The starting design is a 112-residue nanobody directed at the endoribonuclease YbeY from Planctomycetota. All structures and binding effects described here are predictions, and none has been measured.

Target: MLMKKNRKIVITNEQSHVEIIPSQIKKALELIPELDNFRLSIVYVDDAEISTFNERYLKHTGPTDVLSFPISSKEGELIVSAETALREATERKIDVQGEILLYTFHGVLHLLGYDDHSDEEYKEMHAIEKKLLEQLGYTWSWDD

Starting nanobody: EVQLVESGGGLVQAGGSLRLSCVASGITLSTVRPAWYRQPPGNERDWVATIVKGSTEYADSVKGRFTVSRDNAKNTLYLQMNSLEPEDTATYYCWDLLNLIWGQGTLVTVSS

Structure prediction before any mutation:
């Protein structure tokens, strides 16, 4: 008897700074079983577009890496700046596809109820993100 | 080394009860967000229950029949399963997202 996951991940690309590989992103998100019955929309944008969302909804100016918009306990939307990912990856001389996944994981963890407001919460989120990237073969050098 | 070890599975008649245990080593369960998942034979895994900071959540299919709990002194996560049905037959796993680790699983078979 076959059971089907109710996972639904929709990826929309609205920028040209970085190649977005939806199959790679969906495969990476399979590492997180909490998404098995989750409806997730991910939109990859440039700095200008994410700044518009950041200002309109969060009253913060300027670009950011990722914004998370929970809809329900099993549904949410992420807006990810691929342009920020390219800039950060270039500055740190790391793989931009890993940076894209980092922002995507970061947004997902927020939708799952993780937060990074305290030092302890920050360490918790970063530990998870680092382990996820390492399982996918990326070297994360944030801390060196 | 971080490990999660499940136990308590077995064969039980429909309507019966079982209590599963997940003993953790290398981590302190009270500081993580542990969950129970199950994988029916030949099927994909399903979420069963989660305990987060004194809050419990359950899949609709087990609500009212299953209870997740934690004993911090024993560093153990429990799943009390009551009113078992044949569709509860599965290998049951505990999972910790913080360490990205699964236990080895414990098989529960519910006979009709």
């Amino acid at each position: 008897m076959l059971m089907k996951k109710n996972r639904k991940i929709v990826i929309t690309n609205e920028q040209s700074h970085v190649e977005i590989i939806p199959s790679q992103i969906k495969k990476a998100l399979e590492l997180i079983p909490e998404l098995d019955n989750f409806r997730l929309s991910i939109v990859y944008v440039d700095d200008a577009e994410i700044s518009t969302f950041n200002e309109r909804y969060l009253k913060h100016t300027g670009p950011t890496d990722v914004l998370s918009f929970p809809i329900s306990s099993k549904e949410g939307e992420l807006i990810v700046s691929a342009e920020t990912a390219l800039r950060e990856a270039t500055e740190r001389k790391i793989d931009v596809q890993g940076e894209i996944l980092l922002y995507t994981f970061h947004g997902v963890l927020h939708l799952l109820g993780y937060d990074d407001h305290s030092d302890e919460e920050y360490k918790e989120m970063h530990a998870i993100e680092k382990k996820l990237l390492e399982q996918l073969g990326y070297t994360w050098s944030w801390d060196d | 080394e971080v490990q999660l070890v499940e136990s308590g599975g077995g064969l039980v008649q429909a309507g019966g009860s079982l209590r599963l245990s997940c003993v953790a080593s290398g981590i302190t369960l009270s500081t993580v967000r542990p969950a129970w998942y199950r994988q029916p034979p030949g099927n994909e895994r399903d979420w069963v229950a989660t305990i987060v900071k004194g809050s419990t959540e359950y899949a609709d299919s087990v609500k009212g029949r299953f209870t997740v709990s934690r004993d911090n002194a024993k560093n153990t996560l429990y799943l009390q399963m009551n009113s078992l049905e044949p569709e509860d037959t599965a290998t049951y796993y505990c999972w910790d997202l913080l360490n990205l680790i699964w236990g080895q699983g414990t098989l529960v078979t519910v006979s009709s």

Numbering is sequential along each chain, rather than following an antibody scheme. The nanobody sits side-on, using both framework and CDR3. Its Tyr37, Trp95 and Trp102 gather around target Pro33, while Leu97, Leu98 and Leu100 cover a patch that includes target Tyr114, Ile128 and Leu132. In CDR1, Arg33 hydrogen-bonds to the backbone of target Gly113, and framework residues 43 to 45 meet the target's N-terminal stretch. Every mutation is in the nanobody, and each mutant is compared with its parent, the best design so far.

What does p.Leu97Ile do in CDR3?

Result: The mutant is expected to be a weaker binder, and the parent stays. Both side chains touch target Glu34, Tyr114 and Ile128, so the contacts do not explain the loss. Isoleucine branches closer to the backbone and may fit less comfortably.

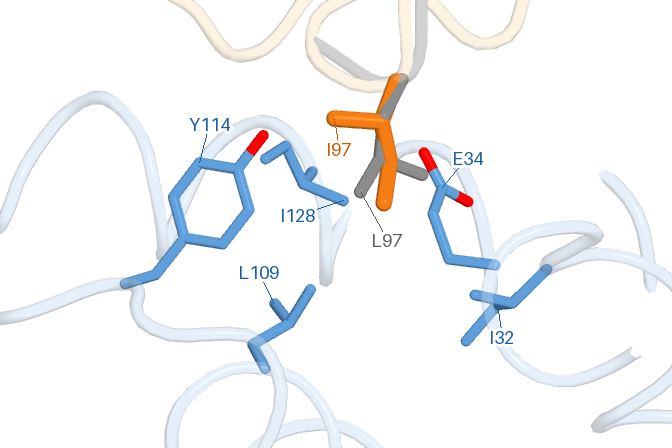
The p.Leu97Ile site with target Glu34, Tyr114 and Ile128; in all close-ups the old side chain is gray, the new one orange and target residues blue. Each close-up shows one of several predicted models, with close polar atoms joined by dashes; only those that persist from model to model count as bonds in the text.

What happens when p.Val52Ile and p.Ser55Asp in CDR2 join p.Leu98Met in CDR3?

Result: This mutant comes out ahead in the prediction and becomes the parent. Positions 52 and 55 make no lasting contact before or after, and Met98 lies against target Glu124 and Ile128 as leucine does. The contacts leave the gain unexplained, and no single mutation can claim it.

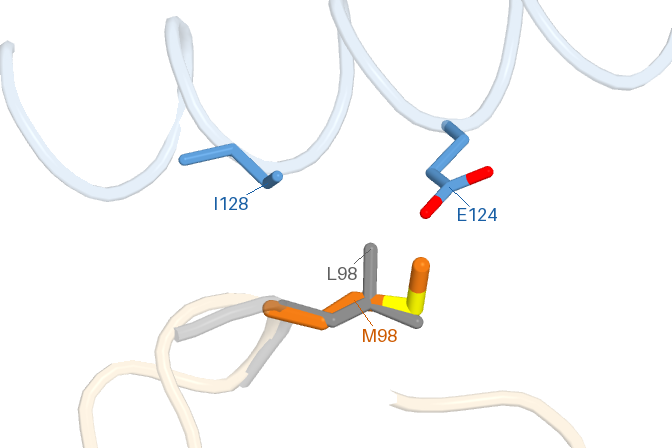
The p.Leu98Met site with target Glu124 and Ile128.

How does p.Arg33Phe fare with p.Asn99Ser and p.Leu100Arg?

Result: By the model, it is far less likely to bind, and it is dropped. No reliable placement emerges. Phenylalanine cannot reproduce Arg33's hydrogen bonds to the backbone of target Leu112 and Gly113, and arginine at 100 would bring positive charge near target Lys131. Either could matter more than changing Asn99, which only grazes that lysine.

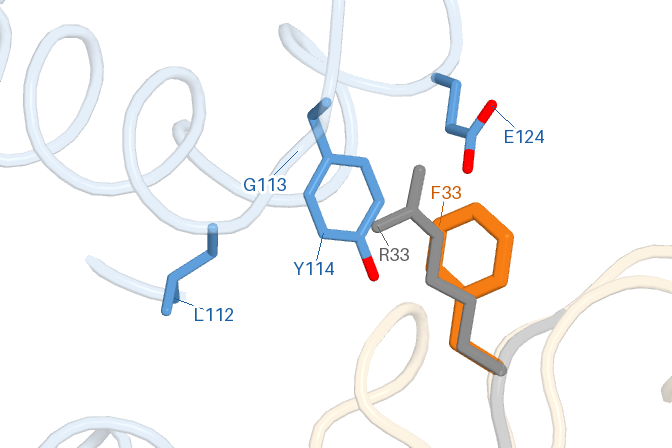
The p.Arg33Phe site, laid onto the parent's pose, with target Leu112, Gly113 and Tyr114.

What about p.Trp95His, p.Leu97His and p.Leu100Gln together?

Result: The prediction puts this mutant far behind, with its position uncertain, so the parent remains. In the parent, Trp95 covers target Pro33 and hydrogen-bonds to Glu34, while the leucines touch target Ile32, Ile128 and Leu132, among others. Making all three more polar probably sacrifices hydrophobic burial.

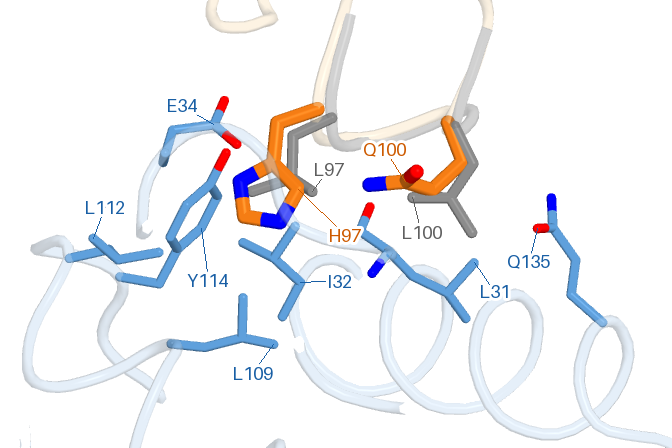
The p.Leu97His and p.Leu100Gln sites, laid onto the parent's pose, with target Leu31, Ile32, Tyr114 and Gln135.

What follows from p.Arg33His, p.Trp95Tyr and p.Leu97Ile?

Result: A much weaker binder is expected, with no dependable pose, and it is set aside. Histidine may be too short for Arg33's bonds to the target backbone, and tyrosine may not match Trp95's fit at target Pro33 and Glu34. Ile97 is already unfavorable alone, but the shares of this larger loss are unknown.

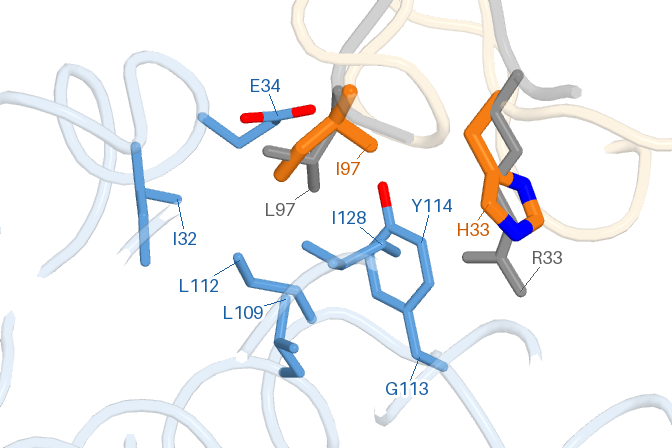
The p.Leu97Ile and p.Arg33His sites with target Glu34, Leu112, Gly113 and Tyr114.

How do p.Arg33Trp, p.Leu97Pro and p.Leu100Ile combine?

Result: The mutant is predicted to bind far more weakly and is not kept. The model cannot settle its position. Arg33's bonds to target Leu112 and Gly113 are at risk, proline may bend CDR3 away from target Tyr114 and Ile128, and isoleucine reshapes the side chain facing target Leu132.

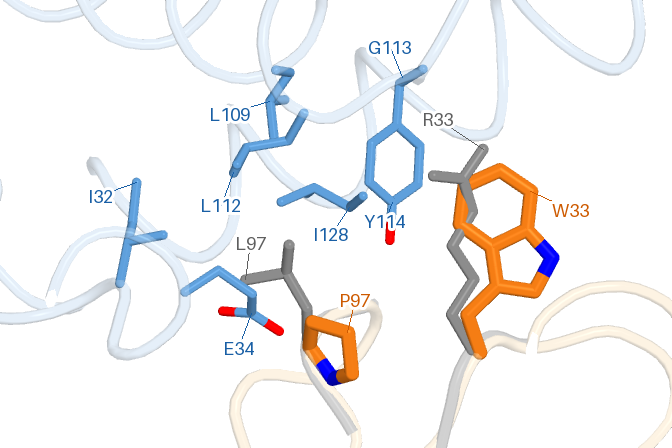
The p.Arg33Trp and p.Leu97Pro sites, laid onto the parent's pose, with target Leu112, Gly113, Tyr114 and Ile128.

What does p.Arg33Ser do alone?

Result: It comes out behind in the prediction, leaving the parent in place. Ser33 loses arginine's bonds to the backbone of target Leu112 and Gly113 and its contact with Tyr114. Nanobody Asn99 gains a hydrogen bond to target Lys131, apparently too little to compensate. Position 33 seems to need reach as well as a hydrogen-bond donor.

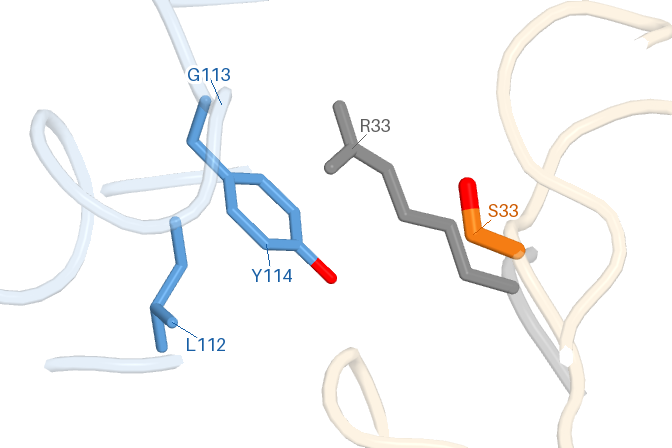
The p.Arg33Ser site with target Leu112, Gly113 and Tyr114.

Where do p.Arg33Tyr, p.Leu97Pro and p.Met98Ile lead?

Result: Binding is far less likely, by the model, and the parent stays. No trustworthy complex is found. Besides removing the arginine that meets the target backbone, the mutant puts proline and a beta-branched residue side by side, which may distort the CDR3 segment covering target Ile128.

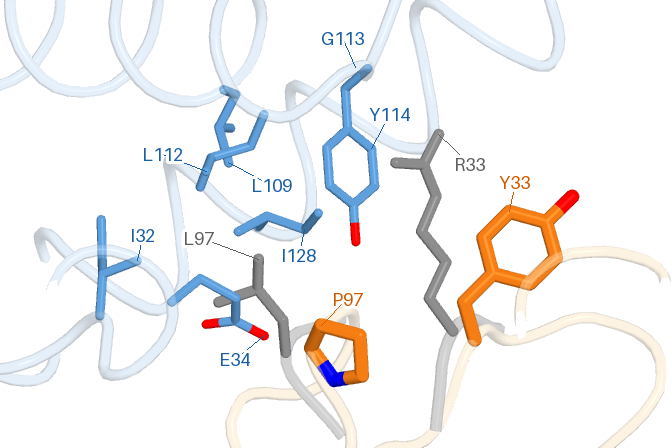
The p.Arg33Tyr and p.Leu97Pro sites, laid onto the parent's pose, with target Leu112, Gly113, Tyr114 and Ile128.

What is the effect of p.Leu97Thr, p.Asn99Leu and p.Leu100Phe?

Result: This mutant falls far behind in the prediction, lacks a convincing pose and is discarded. Threonine offers less nonpolar surface to target Tyr114 and Ile128, Leu99 replaces a marginal contact with Lys131, and phenylalanine may crowd target Leu132. Their effects cannot be separated.

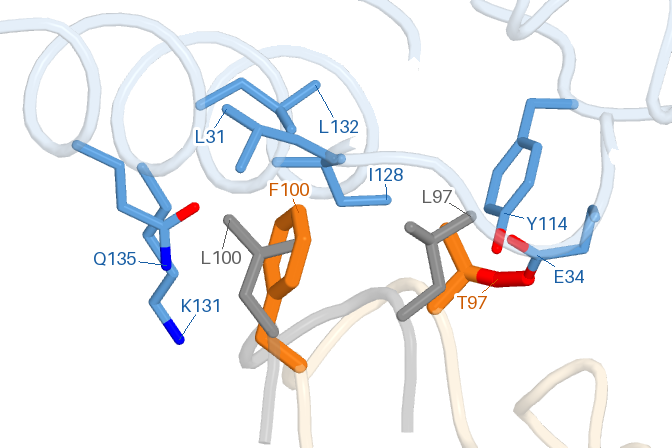
The p.Leu97Thr and p.Leu100Phe sites with target Tyr114, Ile128, Lys131 and Leu132.

What does p.Leu100Val change?

Result: The mutant is predicted to bind more tightly and becomes the parent. Valine keeps leucine's contacts with target Lys131 and Leu132, adds Ile128, and meets Gln135 through a backbone hydrogen bond. Nanobody Met98 now also touches target Tyr114. The shorter side chain may let CDR3 settle closer to the helix.

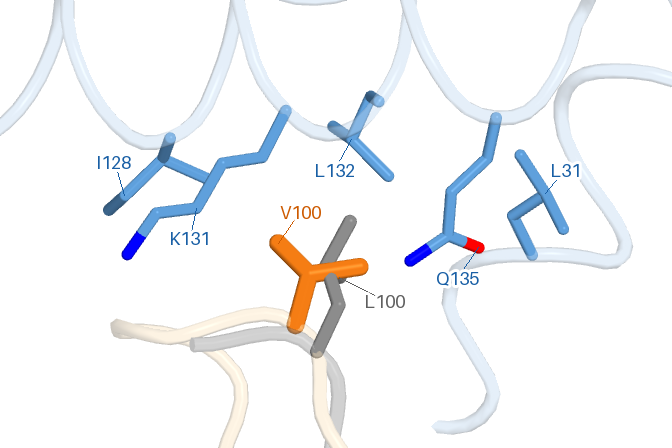
The p.Leu100Val site with target Ile128, Lys131, Leu132 and Gln135.

How does p.Val32Ile in CDR1 compare?

Result: It comes out about level in the prediction, so the parent is retained. Neither side chain consistently touches the target, which probably explains why an extra carbon matters little.

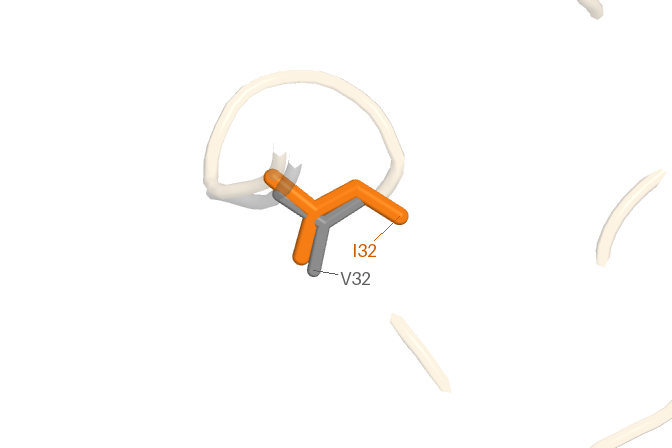
The p.Val32Ile site, with no target residue near enough to draw.

What if p.Trp95Arg, p.Leu97Met and p.Asn99Gln come together?

Result: The mutant is expected to be a far weaker binder and goes no further. Its placement is unresolved. Arginine might pair with target Glu34, but lacks tryptophan's broad ring for covering Pro33. Methionine also alters the side chain facing target Ile32, Leu109 and Tyr114, while Gln99 changes only a fringe contact.

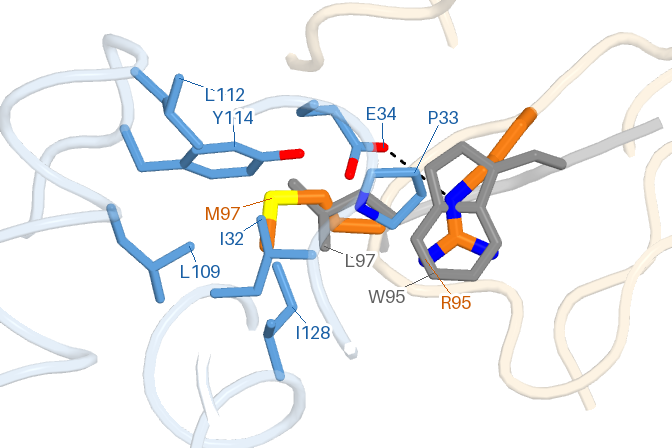
The p.Leu97Met and p.Trp95Arg sites with target Pro33, Glu34, Leu109 and Tyr114.

What happens with p.Val32Ile, p.Pro34Ser and p.Met98Leu?

Result: Predicted binding is about unchanged, and the parent stays. The interface shifts nonetheless. Ile32 now touches target Tyr114, Glu120, Glu121 and Glu124, and nanobody Ser30, Thr31 and Lys53 gain polar contacts with those glutamates, although position 34 itself stays clear of the target.

Meanwhile, position 98 trades target Tyr114 and Ile128 for Glu124. Nanobody Arg33 and Arg45 lose backbone bonds to target Gly113 and Glu30, respectively, and Leu97 leaves target Ile32. Gains and losses seem to cancel.

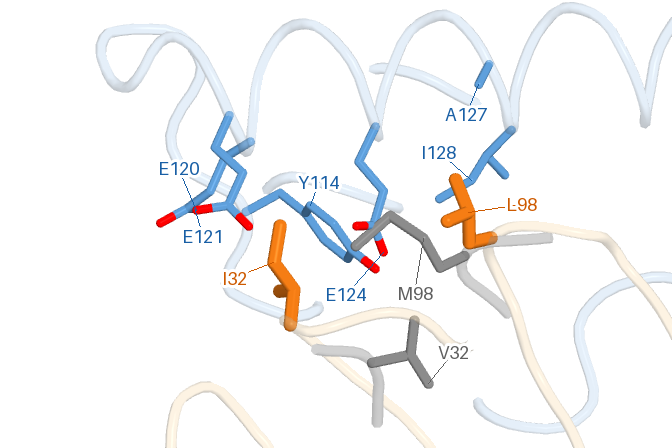
The p.Met98Leu and p.Val32Ile sites with target Tyr114, Glu120, Glu121 and Glu124.

And what of p.Pro34Ser and p.Met98Leu with p.Val100Leu?

Result: This mutant is more likely to bind, by the model, and becomes the parent. Nanobody Ser30 and Thr31 gain hydrogen bonds to target Glu124, which Leu98 also touches in place of Tyr114 and Ile128. Leu100 keeps target Lys131 and Leu132 but gives up Ile128 and Gln135, and Arg33 lets go of target Gly113 and Tyr114.

Ser34 makes no lasting contact. Replacing rigid proline may free CDR1 to approach the acidic helix, as both Ser34 mutants suggest, but these three mutations arrive together.

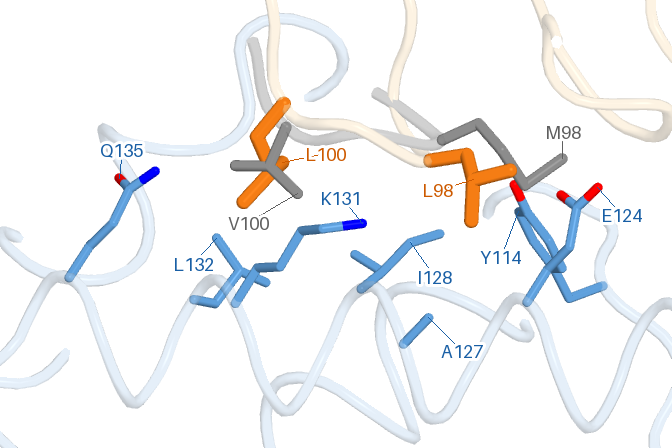
The p.Val100Leu and p.Met98Leu sites with target Glu124, Ile128, Lys131 and Leu132.

How do p.Arg33Ile, p.Lys53Tyr and p.Leu97Thr fare?

Result: Far weaker binding is predicted, without a credible pose, and the parent holds. Isoleucine cannot make Arg33's bond to the backbone of target Leu112. Tyrosine cannot form the salt bridge from Lys53, in CDR2, to target Glu121, and threonine may cover target Ile128 poorly. Any of these could contribute.

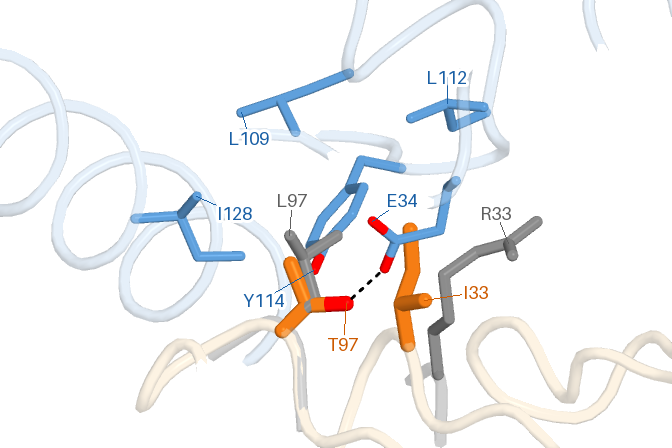
The p.Leu97Thr and p.Arg33Ile sites with target Glu34, Leu112, Tyr114 and Ile128.

What does p.Arg33Leu do by itself?

Result: The mutant is less likely to bind, by the model, and is not adopted. Leucine rests against target Glu34 and Tyr114 but loses arginine's contact and backbone hydrogen bond with Leu112. As with serine, the missing long donor is the likely cost.

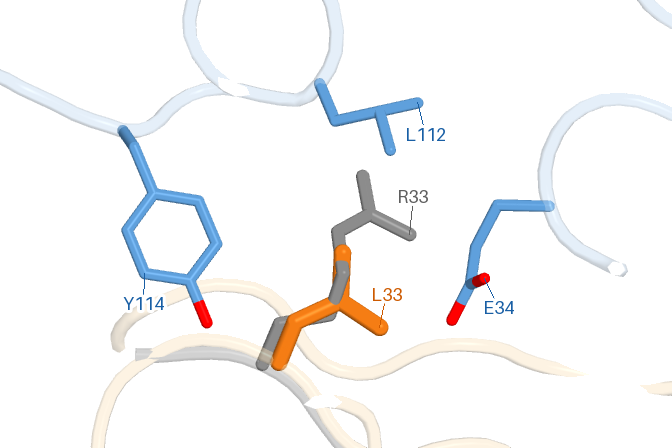
The p.Arg33Leu site with target Glu34, Leu112 and Tyr114.

What difference does p.Leu100Tyr make?

Result: A weaker binder is expected, so the parent stays. Tyrosine keeps target Leu132 and leaves Lys131, adding contacts with Leu31 and Gln135 and a hydrogen bond to Leu31's backbone. Nanobody Arg33 also regains target Tyr114. These additions do not explain a loss, though the ring may be too bulky where valine and leucine fit.

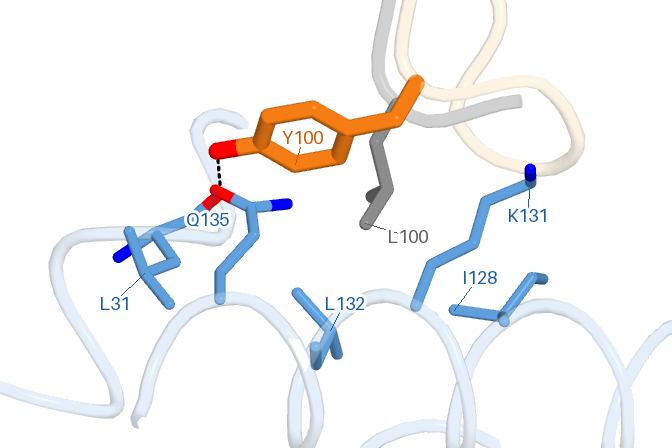
The p.Leu100Tyr site with target Leu31, Lys131, Leu132 and Gln135.

How does p.Val32Lys compare with the parent?

Result: It comes out far behind in the prediction and is dropped. The parent's Val32 nestles against target Tyr114, Glu121 and Glu124. Lysine keeps Tyr114 and forms a salt bridge with Glu124, and nanobody Leu98 gains target Ile128, but Ser30 and Thr31 lose their hydrogen bonds to Glu124. The long, charged side chain seems to disrupt a network that valine and isoleucine both allow.

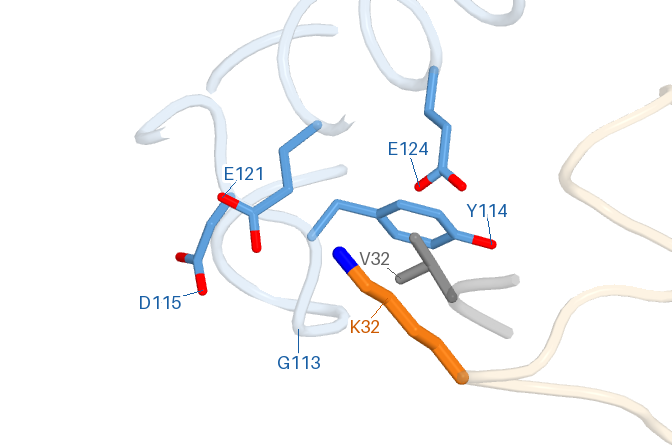
The p.Val32Lys site with target Tyr114, Glu121 and Glu124.

The best design overall is the mutant made with p.Pro34Ser, p.Met98Leu and p.Val100Leu. It is predicted to bind far more tightly than the start, with a confidently modelled interface.

Final nanobody: EVQLVESGGGLVQAGGSLRLSCVASGITLSTVRSAWYRQPPGNERDWVATIIKGDTEYADSVKGRFTVSRDNAKNTLYLQMNSLEPEDTATYYCWDLLNLIWGQGTLVTVSS

Positions 98 and 100 are leucine again, so the net mutations are p.Pro34Ser, p.Val52Ile and p.Ser55Asp. None steadily touches the target, which suggests that they act by positioning their neighbors. Ser34 is also the only difference from the earlier parent that had Ile52, Asp55, Met98 and Leu100, apart from the return to Leu98.

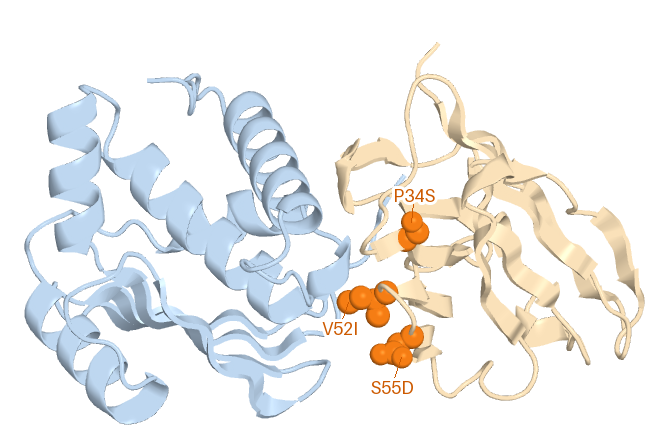
The final complex, with the target pale blue, the nanobody pale orange and side chains that differ from the start as orange spheres.

The predictions favor a binder that surrounds target Pro33 and Glu34 with aromatic residues, here Tyr37, Trp95 and Trp102, and covers the helix bearing target Ile128 and Leu132 with aliphatic ones. That means leucine at nanobody position 97, leucine or methionine at 98, and valine or leucine at 100. They favor Arg33 for reaching the backbone of target Leu112. For the acidic patch of target Glu120, Glu121 and Glu124, they favor Ser30, Thr31 and Lys53 around a compact nonpolar residue at 32, with Ser34 nearby.

The predictions argue against replacing Arg33, and against isoleucine at 97, tyrosine at 100, lysine at 32 and combinations that replace Trp95 or Leu97. A new salt bridge or hydrogen bond is worth having only if the surrounding fit survives.